Researcher: The site on this Lipocalin-like domain-containing protein from Hymenobacter mixes leucines and aromatic rings with glutamines and charged side chains, spread over strands and loops. A helical minibinder has to cover the greasy parts while accommodating the polar groups beside them.

The target sequence is: MTDLTSLYDVNLPALAATQLLGPWRIVQLRAAPAAEPLWGEATHLHLDADTLRLQSNDSPPLSGTWHLQRHAQLGQPFLVLHLPDGSAQALITRLRRSPDGSVRQMVLYFQSGLELQLTHP

The starting binder, 85 residues long, is: MSLKELAENIGVALDIAQDIFYRAGNKKLVEEAKKYAKIVDEALRTGEYEKLFREHREDFKKLAREAAKKMPEKAEGFRELEAML

Predicted starting complex, target first:
Amino acid sequence: MTDLTSLYDVNLPALAATQLLGPWRIVQLRAAPAAEPLWGEATHLHLDADTLRLQSNDSPPLSGTWHLQRHAQLGQPFLVLHLPDGSAQALITRLRRSPDGSVRQMVLYFQSGLELQLTHP
Amino acid sequence: MSLKELAENIGVALDIAQDIFYRAGNKKLVEEAKKYAKIVDEALRTGEYEKLFREHREDFKKLAREAAKKMPEKAEGFRELEAML
């Protein structure tokens, strides 16, 4: 794990999609109670402007699309993720970065109950 | 806002509430939020939006009130959601 002791929280209501770009290493924080075969096995996520690539254990890499949305009343940012075998939505519950932006951490929470920590680089 | 759009909005709000309840340690409310999220998902698949709200609007309001209690920072937003129902 990257040293996170000097990371600062990003204001989630003001989060911009450009802050999410690049490669992310994935650590599962909570397993889903029911199987989540795609995201539950994910190890790396790469986000470009509107495309994603997902690497998982034992499976070929997958490509898809993504976009950032925000809940109008609650201000909560969430990702809409489209992959060949289906779509998912994940809340962004935390985004932190180093002062120079070279290290970032985000936490995603899926409807299934799966919670993932993503670290950049 | 159409009933479809409201159902989509409430679906995401239930996911947010689920996370709030989980962090508050309330397993009963986590399971309740999951139950209603599945009901919203089913309505989105079938298009039965009027039935969804006729049968469950009070349940959505209750969960919104509970989430507002657990997360004061979002209480204004949950009150807005409650008023939309």
């Amino acid at each position: 794990m990257t040293d996170l002791t000097s990371l600062y929280d990003v204001n989630l209501p003001a989060l911009a999609a450009t802050q999410l770009l690049g490669p992310w290493r994935i650590v599962q924080l909570r397993a889903a109670p029911a199987a989540e075969p795609l995201w539950g096995e994910a190890t790396h996520l790469h986000l470009d402007a509107d495309t994603l690539r997902l690497q998982s254990n034992d499976s070929p890499p997958l490509s898809g699309t993504w976009h950032l949305q925000r809940h109008a009343q609650l201000g909560q940012p969430f990702l809409v993720l489209h992959l060949p075998d289906g779509s998912a939505q994940a809340l962004i519950t935390r985004l932190r970065r180093s002062p120079d932006g070279s290290v970032r951490q985000m936490v995603l929470y899926f409807q299934s109950g799966l919670e993932l920590q993503l670290t950049h680089p | 806002m159409s009933l479809k759009e409201l159902a989509e909005n409430i679906g995401v709000a239930l996911d947010i509430a689920q996370d709030i309840f989980y962090r508050a340690g309330n397993k009963k409310l986590v399971e309740e939020a999951k139950k209603y999220a599945k009901i919203v998902d089913e309505a989105l698949r079938t298009g039965e939006y009027e039935k969804l709200f006729r049968e469950h609007r009070e349940d959505f309001k209750k969960l919104a009130r509970e989430a507002a209690k657990k997360m004061p920072e979002k209480a204004e937003g949950f009150r807005e959601l409650e008023a939309m129902l």

Modeller: All the structures and binding effects here are calculated estimates, which only experiments could confirm. Each variant is compared with the best design so far, and a substitution is carried forward only if it improves on that design.

Researcher: Take G77→K, in the binder's helix 4. The glycine only brushes target Q73 and L74.

Modeller: That is a large predicted loss, so glycine stays. The variant has no reliably modelled placement on the target, leaving no new contacts to interpret. Possibly the helix lies too close to this loop to leave room for a long, charged side chain.

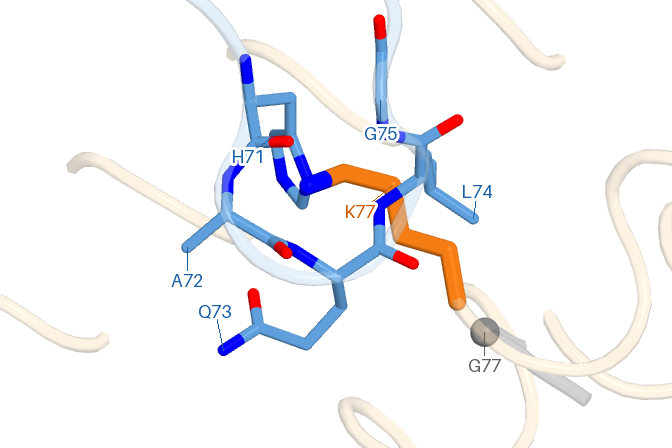
G77→K laid onto the earlier design's pose near target H71, Q73 and L74, with the old side chain gray, the new one orange and target residues blue. In every panel, a dashed line is a polar contact in that particular model; the text goes by what most predictions agree on, which may be fewer bonds.

Researcher: What about F78→M? The binder's F78 rests against target L74.

Modeller: Computed binding goes down sharply, and phenylalanine is retained. Again the binding arrangement is uncertain. Methionine is also hydrophobic, so the broad, rigid ring may be what matters, either for covering L74 or for supporting the binder's fold.

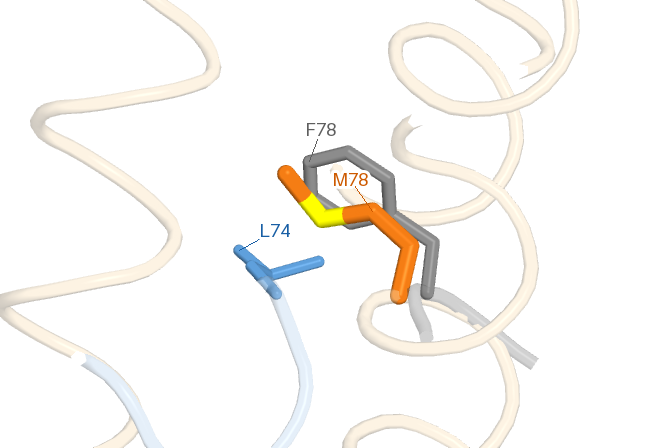
F78→M laid onto the earlier design's pose, beside target L74.

Researcher: In helix 1, binder D15 lies against target L91 and Q111. How does D15→N fare?

Modeller: The predicted effect is positive, and this variant becomes the best design so far. Asparagine makes only light contact with target L91, Y109, F110 and Q111, so tighter packing is an unlikely explanation. More probably, a neutral amide costs less to withdraw from water beside a leucine than a charged carboxylate does.

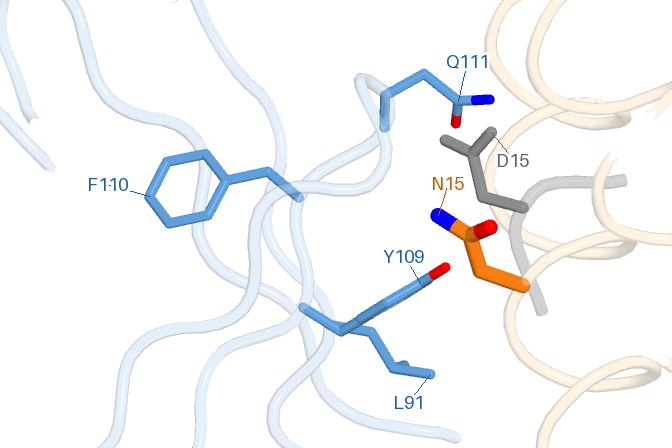
D15→N with target L91, Y109, F110 and Q111.

Researcher: Binder A13 sits against target H71. What happens with A13→L?

Modeller: It is disfavored by the calculation, so alanine stays. Leucine merely grazes target H71 and L74. Elsewhere, binder R23 gains a hydrogen bond to the backbone of target T93, and binder E80 meets target Q73, but these don't compensate. The extra bulk may disturb how the helix settles against the histidine.

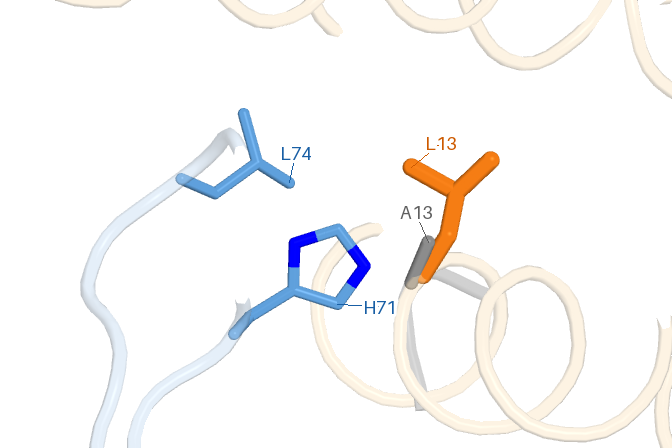
A13→L with target H71 and L74.

Researcher: And M84→L, near the binder's C-terminus, where methionine leans on target Q73?

Modeller: Computed binding is essentially unchanged, and methionine remains. Leucine reaches Q73 only weakly, which suggests that this peripheral contact contributes little.

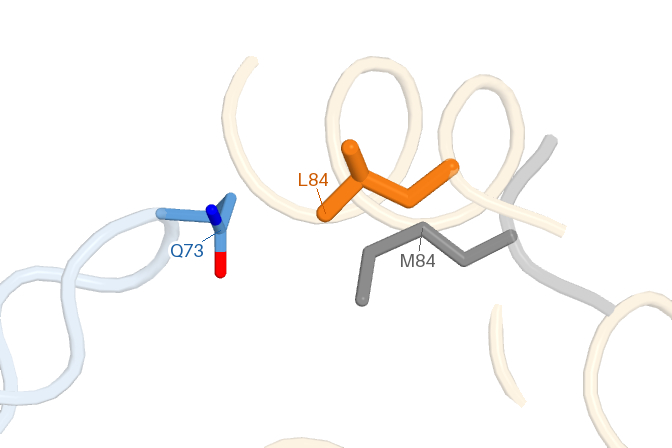
M84→L with target Q73.

Researcher: Binder D19, in helix 1, began with a salt bridge to target R30 and a like charge nearby in target E115. In the best design so far it has no steady target contact. What does D19→Y do?

Modeller: It gives a large predicted gain and joins N15 in the best design so far. The tyrosine lies across target L91, T93 and Y109. Its binder neighbors also engage: N15 forms a hydrogen bond to target Q111, while Y22 contacts target Y109 and hydrogen-bonds to E115. The likely reason is that a broad ring covers a largely nonpolar strand surface that the short aspartate left unused. Removing a negative charge near E115 may help too.

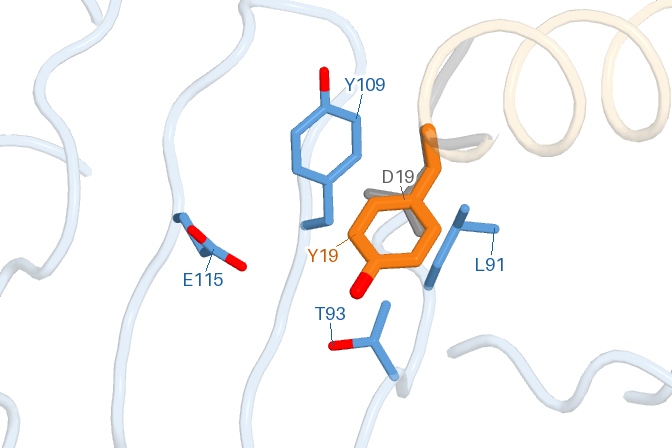
D19→Y, with the old binder laid onto the new pose, beside target L91, T93, Y109 and E115.

Researcher: In helix 2, binder D41 hydrogen-bonds to target Q111. How does D41→T compare?

Modeller: The predicted effect is neutral, so it isn't adopted. Threonine hardly reaches Q111, and binder N15 loses its own hydrogen bond to that glutamine while gaining contact with target L91. These bonds may be worth little overall, since water can satisfy an exposed amide as well.

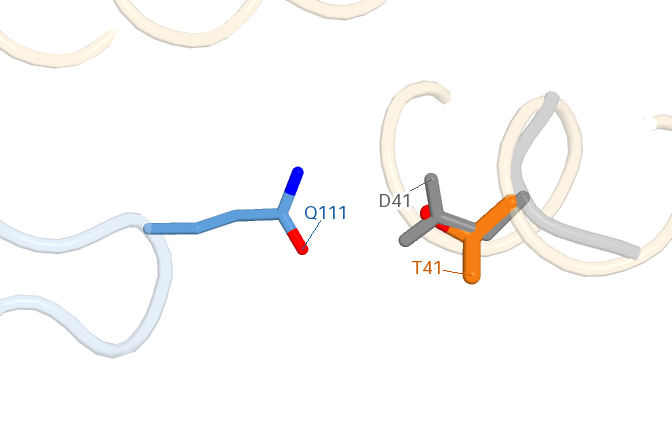
D41→T with target Q111.

Researcher: K34→E reverses a charge in the same helix. The lysine touches target S112 and hydrogen-bonds to its backbone.

Modeller: There is no clear predicted gain or loss, and lysine stays. Glutamate just skims target Q111 and S112, and the bond from binder N15 to Q111 disappears. Position 34 seems to have little to offer through its contact with this loop.

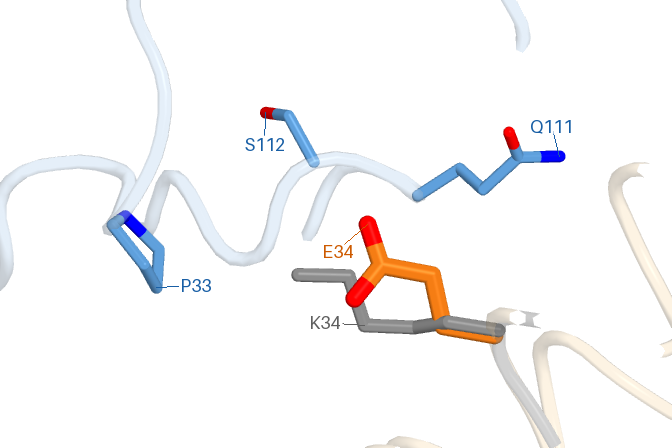
K34→E with target P33, Q111 and S112.

Researcher: Binder V12 in helix 1 fits against H71 and F78 of the target. What comes of V12→A?

Modeller: Computed binding holds level, so valine is kept. Alanine still meets the target's F78 but lets go of H71. Binder Q18 picks up packing with target Q111 as N15 gives it up. A methyl group apparently provides enough nonpolar contact here.

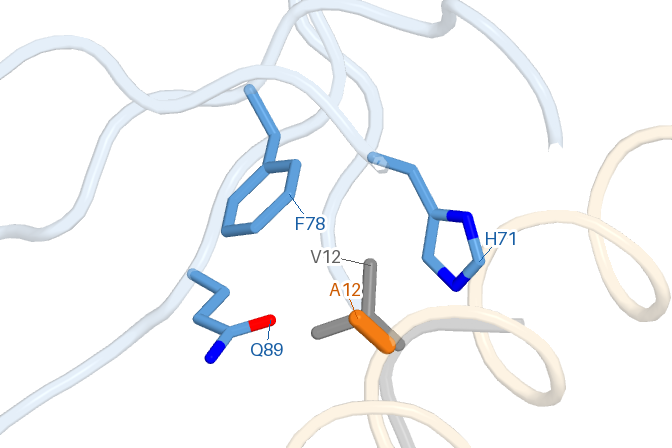
V12→A with target H71, F78 and Q89.

Researcher: Suppose binder D41, with its hydrogen bond to target Q111, is changed by D41→Q.

Modeller: The calculation has no real preference, and aspartate remains. Glutamine makes only slight contact with Q111. Binder N15 again trades its Q111 bond for contact with target L91, and binder A37 comes against Q111. Together with threonine, this suggests that position 41 needs neither the charge nor the bond.

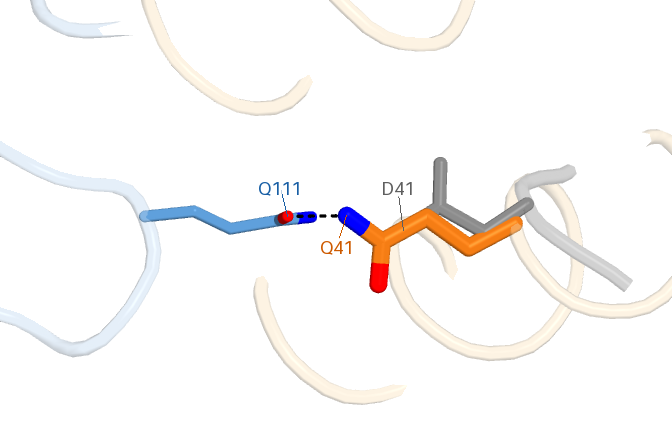
D41→Q with target Q111.

Researcher: Binder E80, in helix 4, now rests on target Q73. What about E80→P?

Modeller: Predicted binding stays about the same, and the substitution is left out. Proline has only a glancing contact with Q73. It usually disrupts helices because it lacks a backbone NH, and the contacts don't explain why it is tolerated here.

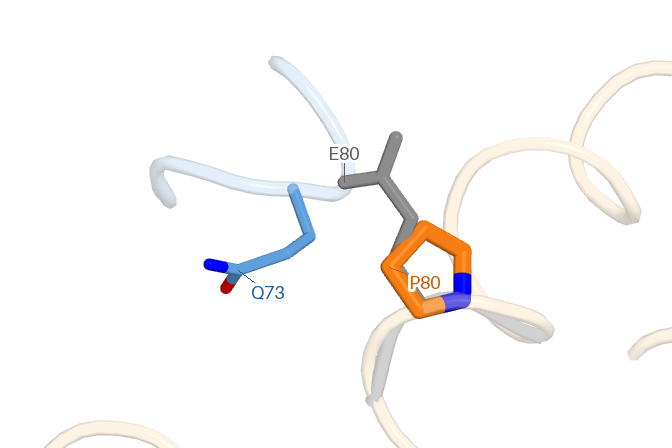
E80→P with target Q73.

Researcher: Binder Y22 in helix 1 lies against target R30, Y109 and E115, and hydrogen-bonds to E115. How does Y22→L do?

Modeller: It is computed to be neutral, so tyrosine stays. Leucine keeps R30 and Y109 but loses E115. Binder A37 gains contact with target Q111, while N15 loses its bond there and binder Y19 loses target L91. Neither the ring nor the hydroxyl appears essential at position 22.

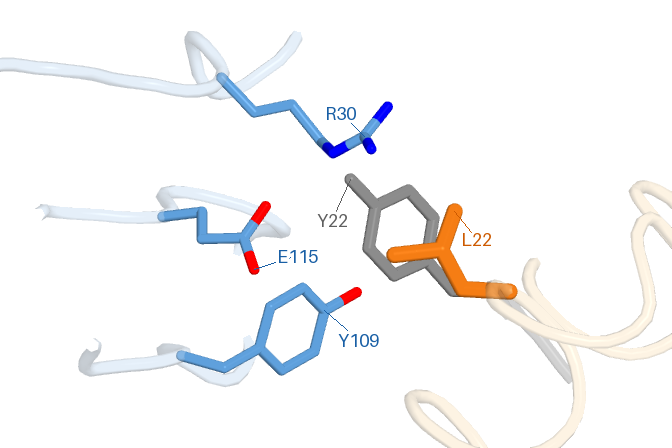
Y22→L with target R30, Y109 and E115.

Researcher: Binder N15 touches target Q111 and hydrogen-bonds to it. What follows from N15→L?

Modeller: Computed binding shows little change, and asparagine is retained. Leucine nestles among target Q89, L91, Y109 and Q111, and binder Q18 adds packing with Q111. Wider contact may offset the lost hydrogen bond. Since both neutral residues do about equally well, the earlier predicted gain probably comes from removing aspartate's charge.

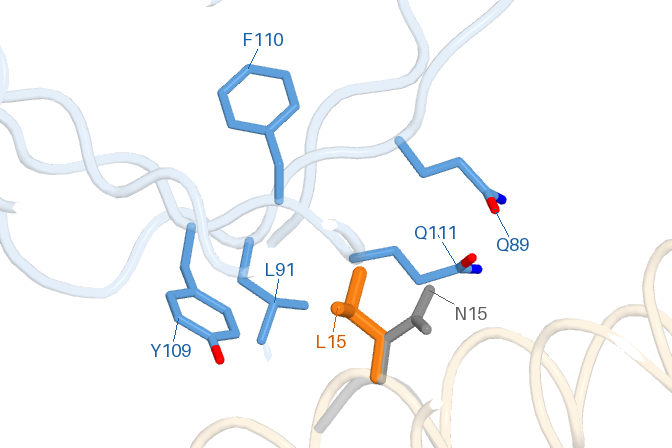
N15→L with target Q89, L91, Y109, F110 and Q111.

Researcher: Y22→Q puts a polar amide where the binder's tyrosine meets target R30, Y109 and E115. What is the result?

Modeller: The predicted effect is negligible, leaving tyrosine in place. Like leucine, glutamine contacts R30 and Y109 without the bond to E115. Reaching those residues may matter more than being polar or greasy.

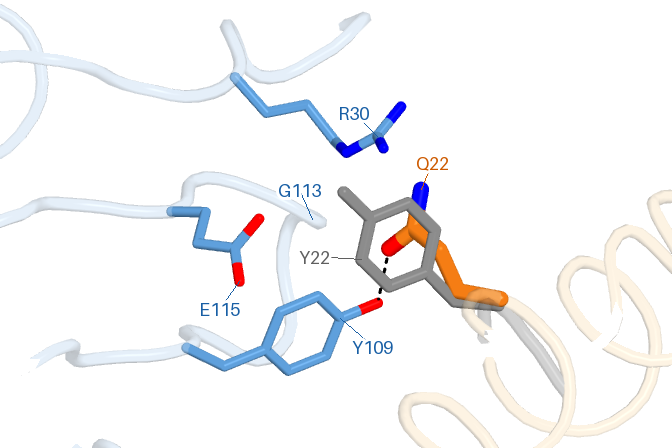
Y22→Q with target R30, Y109, G113 and E115.

Researcher: Binder N9, early in helix 1, lies against target H71 and hydrogen-bonds to H71 and Q73. It also has a backbone hydrogen bond with H71. What about N9→E?

Modeller: It is neither favored nor disfavored by the calculation, so asparagine stays. Glutamate keeps its hydrogen bonding to H71, including the backbone bond, but drops Q73. Binder A13 also loses contact with H71. The link to Q73 looks dispensable.

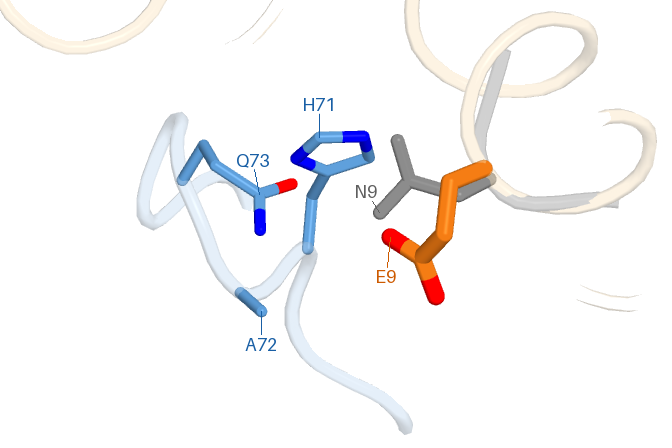
N9→E with target H71, A72 and Q73.

Researcher: The binder's K74, in helix 4, hydrogen-bonds to the backbone of the target's L74. How does K74→F turn out?

Modeller: Computed binding hardly moves, and lysine is kept. The ring settles against the target leucine, so nonpolar contact plausibly replaces the hydrogen bond at similar value.

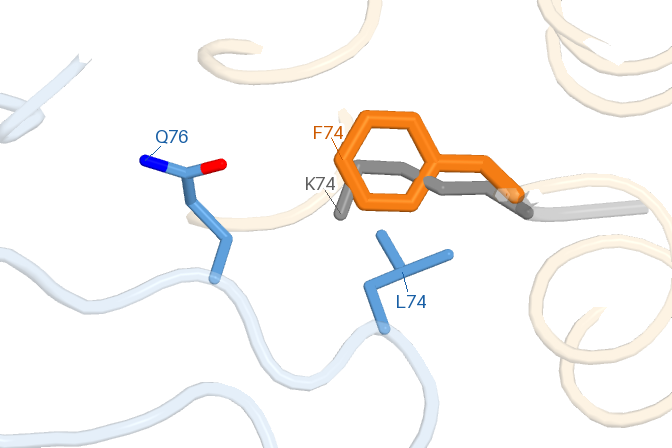
Binder K74→F with target L74 and Q76.

Researcher: What does M84→Q do, given the binder methionine's contact with target Q73?

Modeller: It makes no appreciable predicted difference and isn't carried forward. Glutamine only grazes Q73, and binder E80 loses its contact there as well. As with leucine, loosening this edge seems to cost little.

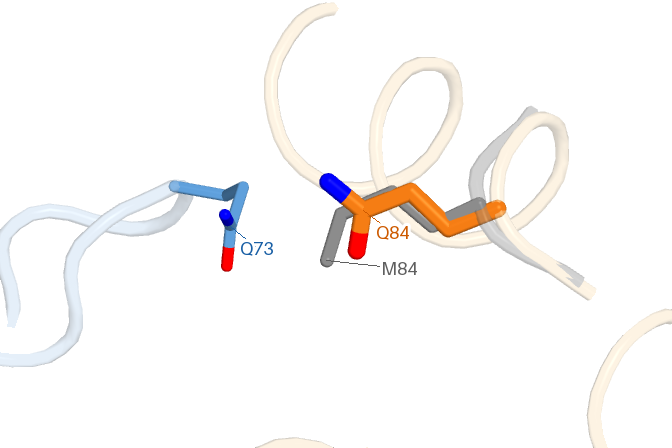
M84→Q with target Q73.

Researcher: N9→R brings a positive charge to the binder position that hydrogen-bonds with target H71 and Q73. Does that matter?

Modeller: The outcome is computed to be about equal, so asparagine remains. Arginine lies along H71 and Q73, hydrogen-bonds to Q73 and preserves the backbone bond with H71. That bond is common to asparagine, glutamate and arginine, which may explain the indifference to charge.

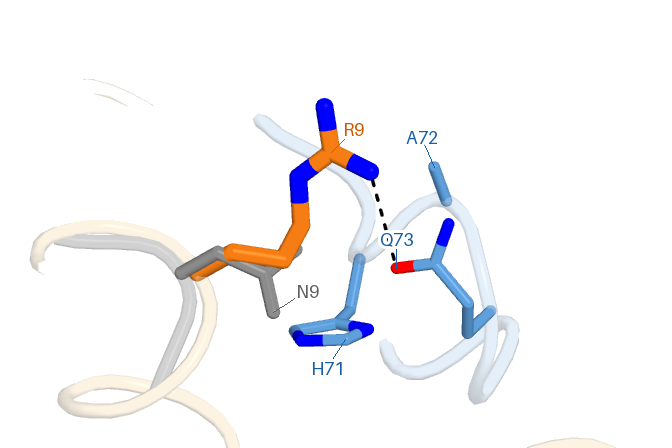
N9→R with target H71, A72 and Q73.

Researcher: Y22→F removes just the hydroxyl from the binder ring that touches target R30 and Y109 and bonds to E115. What happens?

Modeller: Predicted binding is much the same, and tyrosine stays. Phenylalanine holds on to R30 and Y109 and loses E115. This is the most direct sign that the hydroxyl's hydrogen bond adds little.

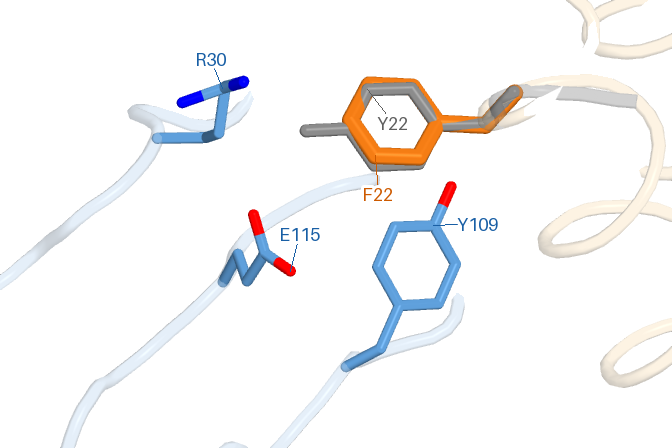
Y22→F with target R30, Y109 and E115.

Researcher: Which design is best overall?

Modeller: The one carrying D15→N and D19→Y. It shows a large predicted gain over the start, and its interface is modelled with confidence.

Its sequence is: MSLKELAENIGVALNIAQYIFYRAGNKKLVEEAKKYAKIVDEALRTGEYEKLFREHREDFKKLAREAAKKMPEKAEGFRELEAML

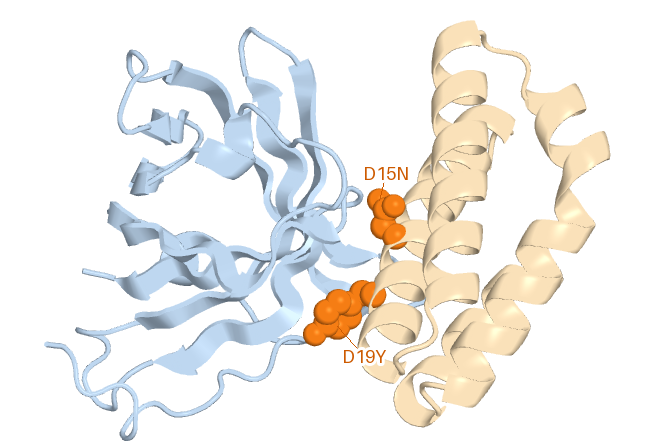
The whole final complex, with the target pale blue, the binder pale orange and the side chains that differ from the start as orange spheres.

Researcher: So what does this target want from a binder?

Modeller: The predictions favor uncharged side chains on helix 1 facing target L91, T93 and Y109. Tyrosine at binder position 19 gives the biggest computed gain, though no other ring is compared there. At position 15, asparagine or leucine serves. Aspartate is disfavored at both.

Around target H71 and L74, the predictions favor alanine over leucine at binder position 13, glycine over lysine at 77, and phenylalanine over methionine at 78. Added bulk at the first two and loss of the ring at the third are the changes to avoid. Binder I16, Q18 and L81 also line the modelled interface, but their importance is untested.

Binder positions 9, 12, 22, 34, 41, 74, 80 and 84 tolerate the single substitutions tried, and several give up hydrogen bonds with no clear predicted loss. What the calculation appears to favor most is an aromatic cover over the target's strands, no acidic residue against that patch, and a close, uncrowded fit beside H71 and L74.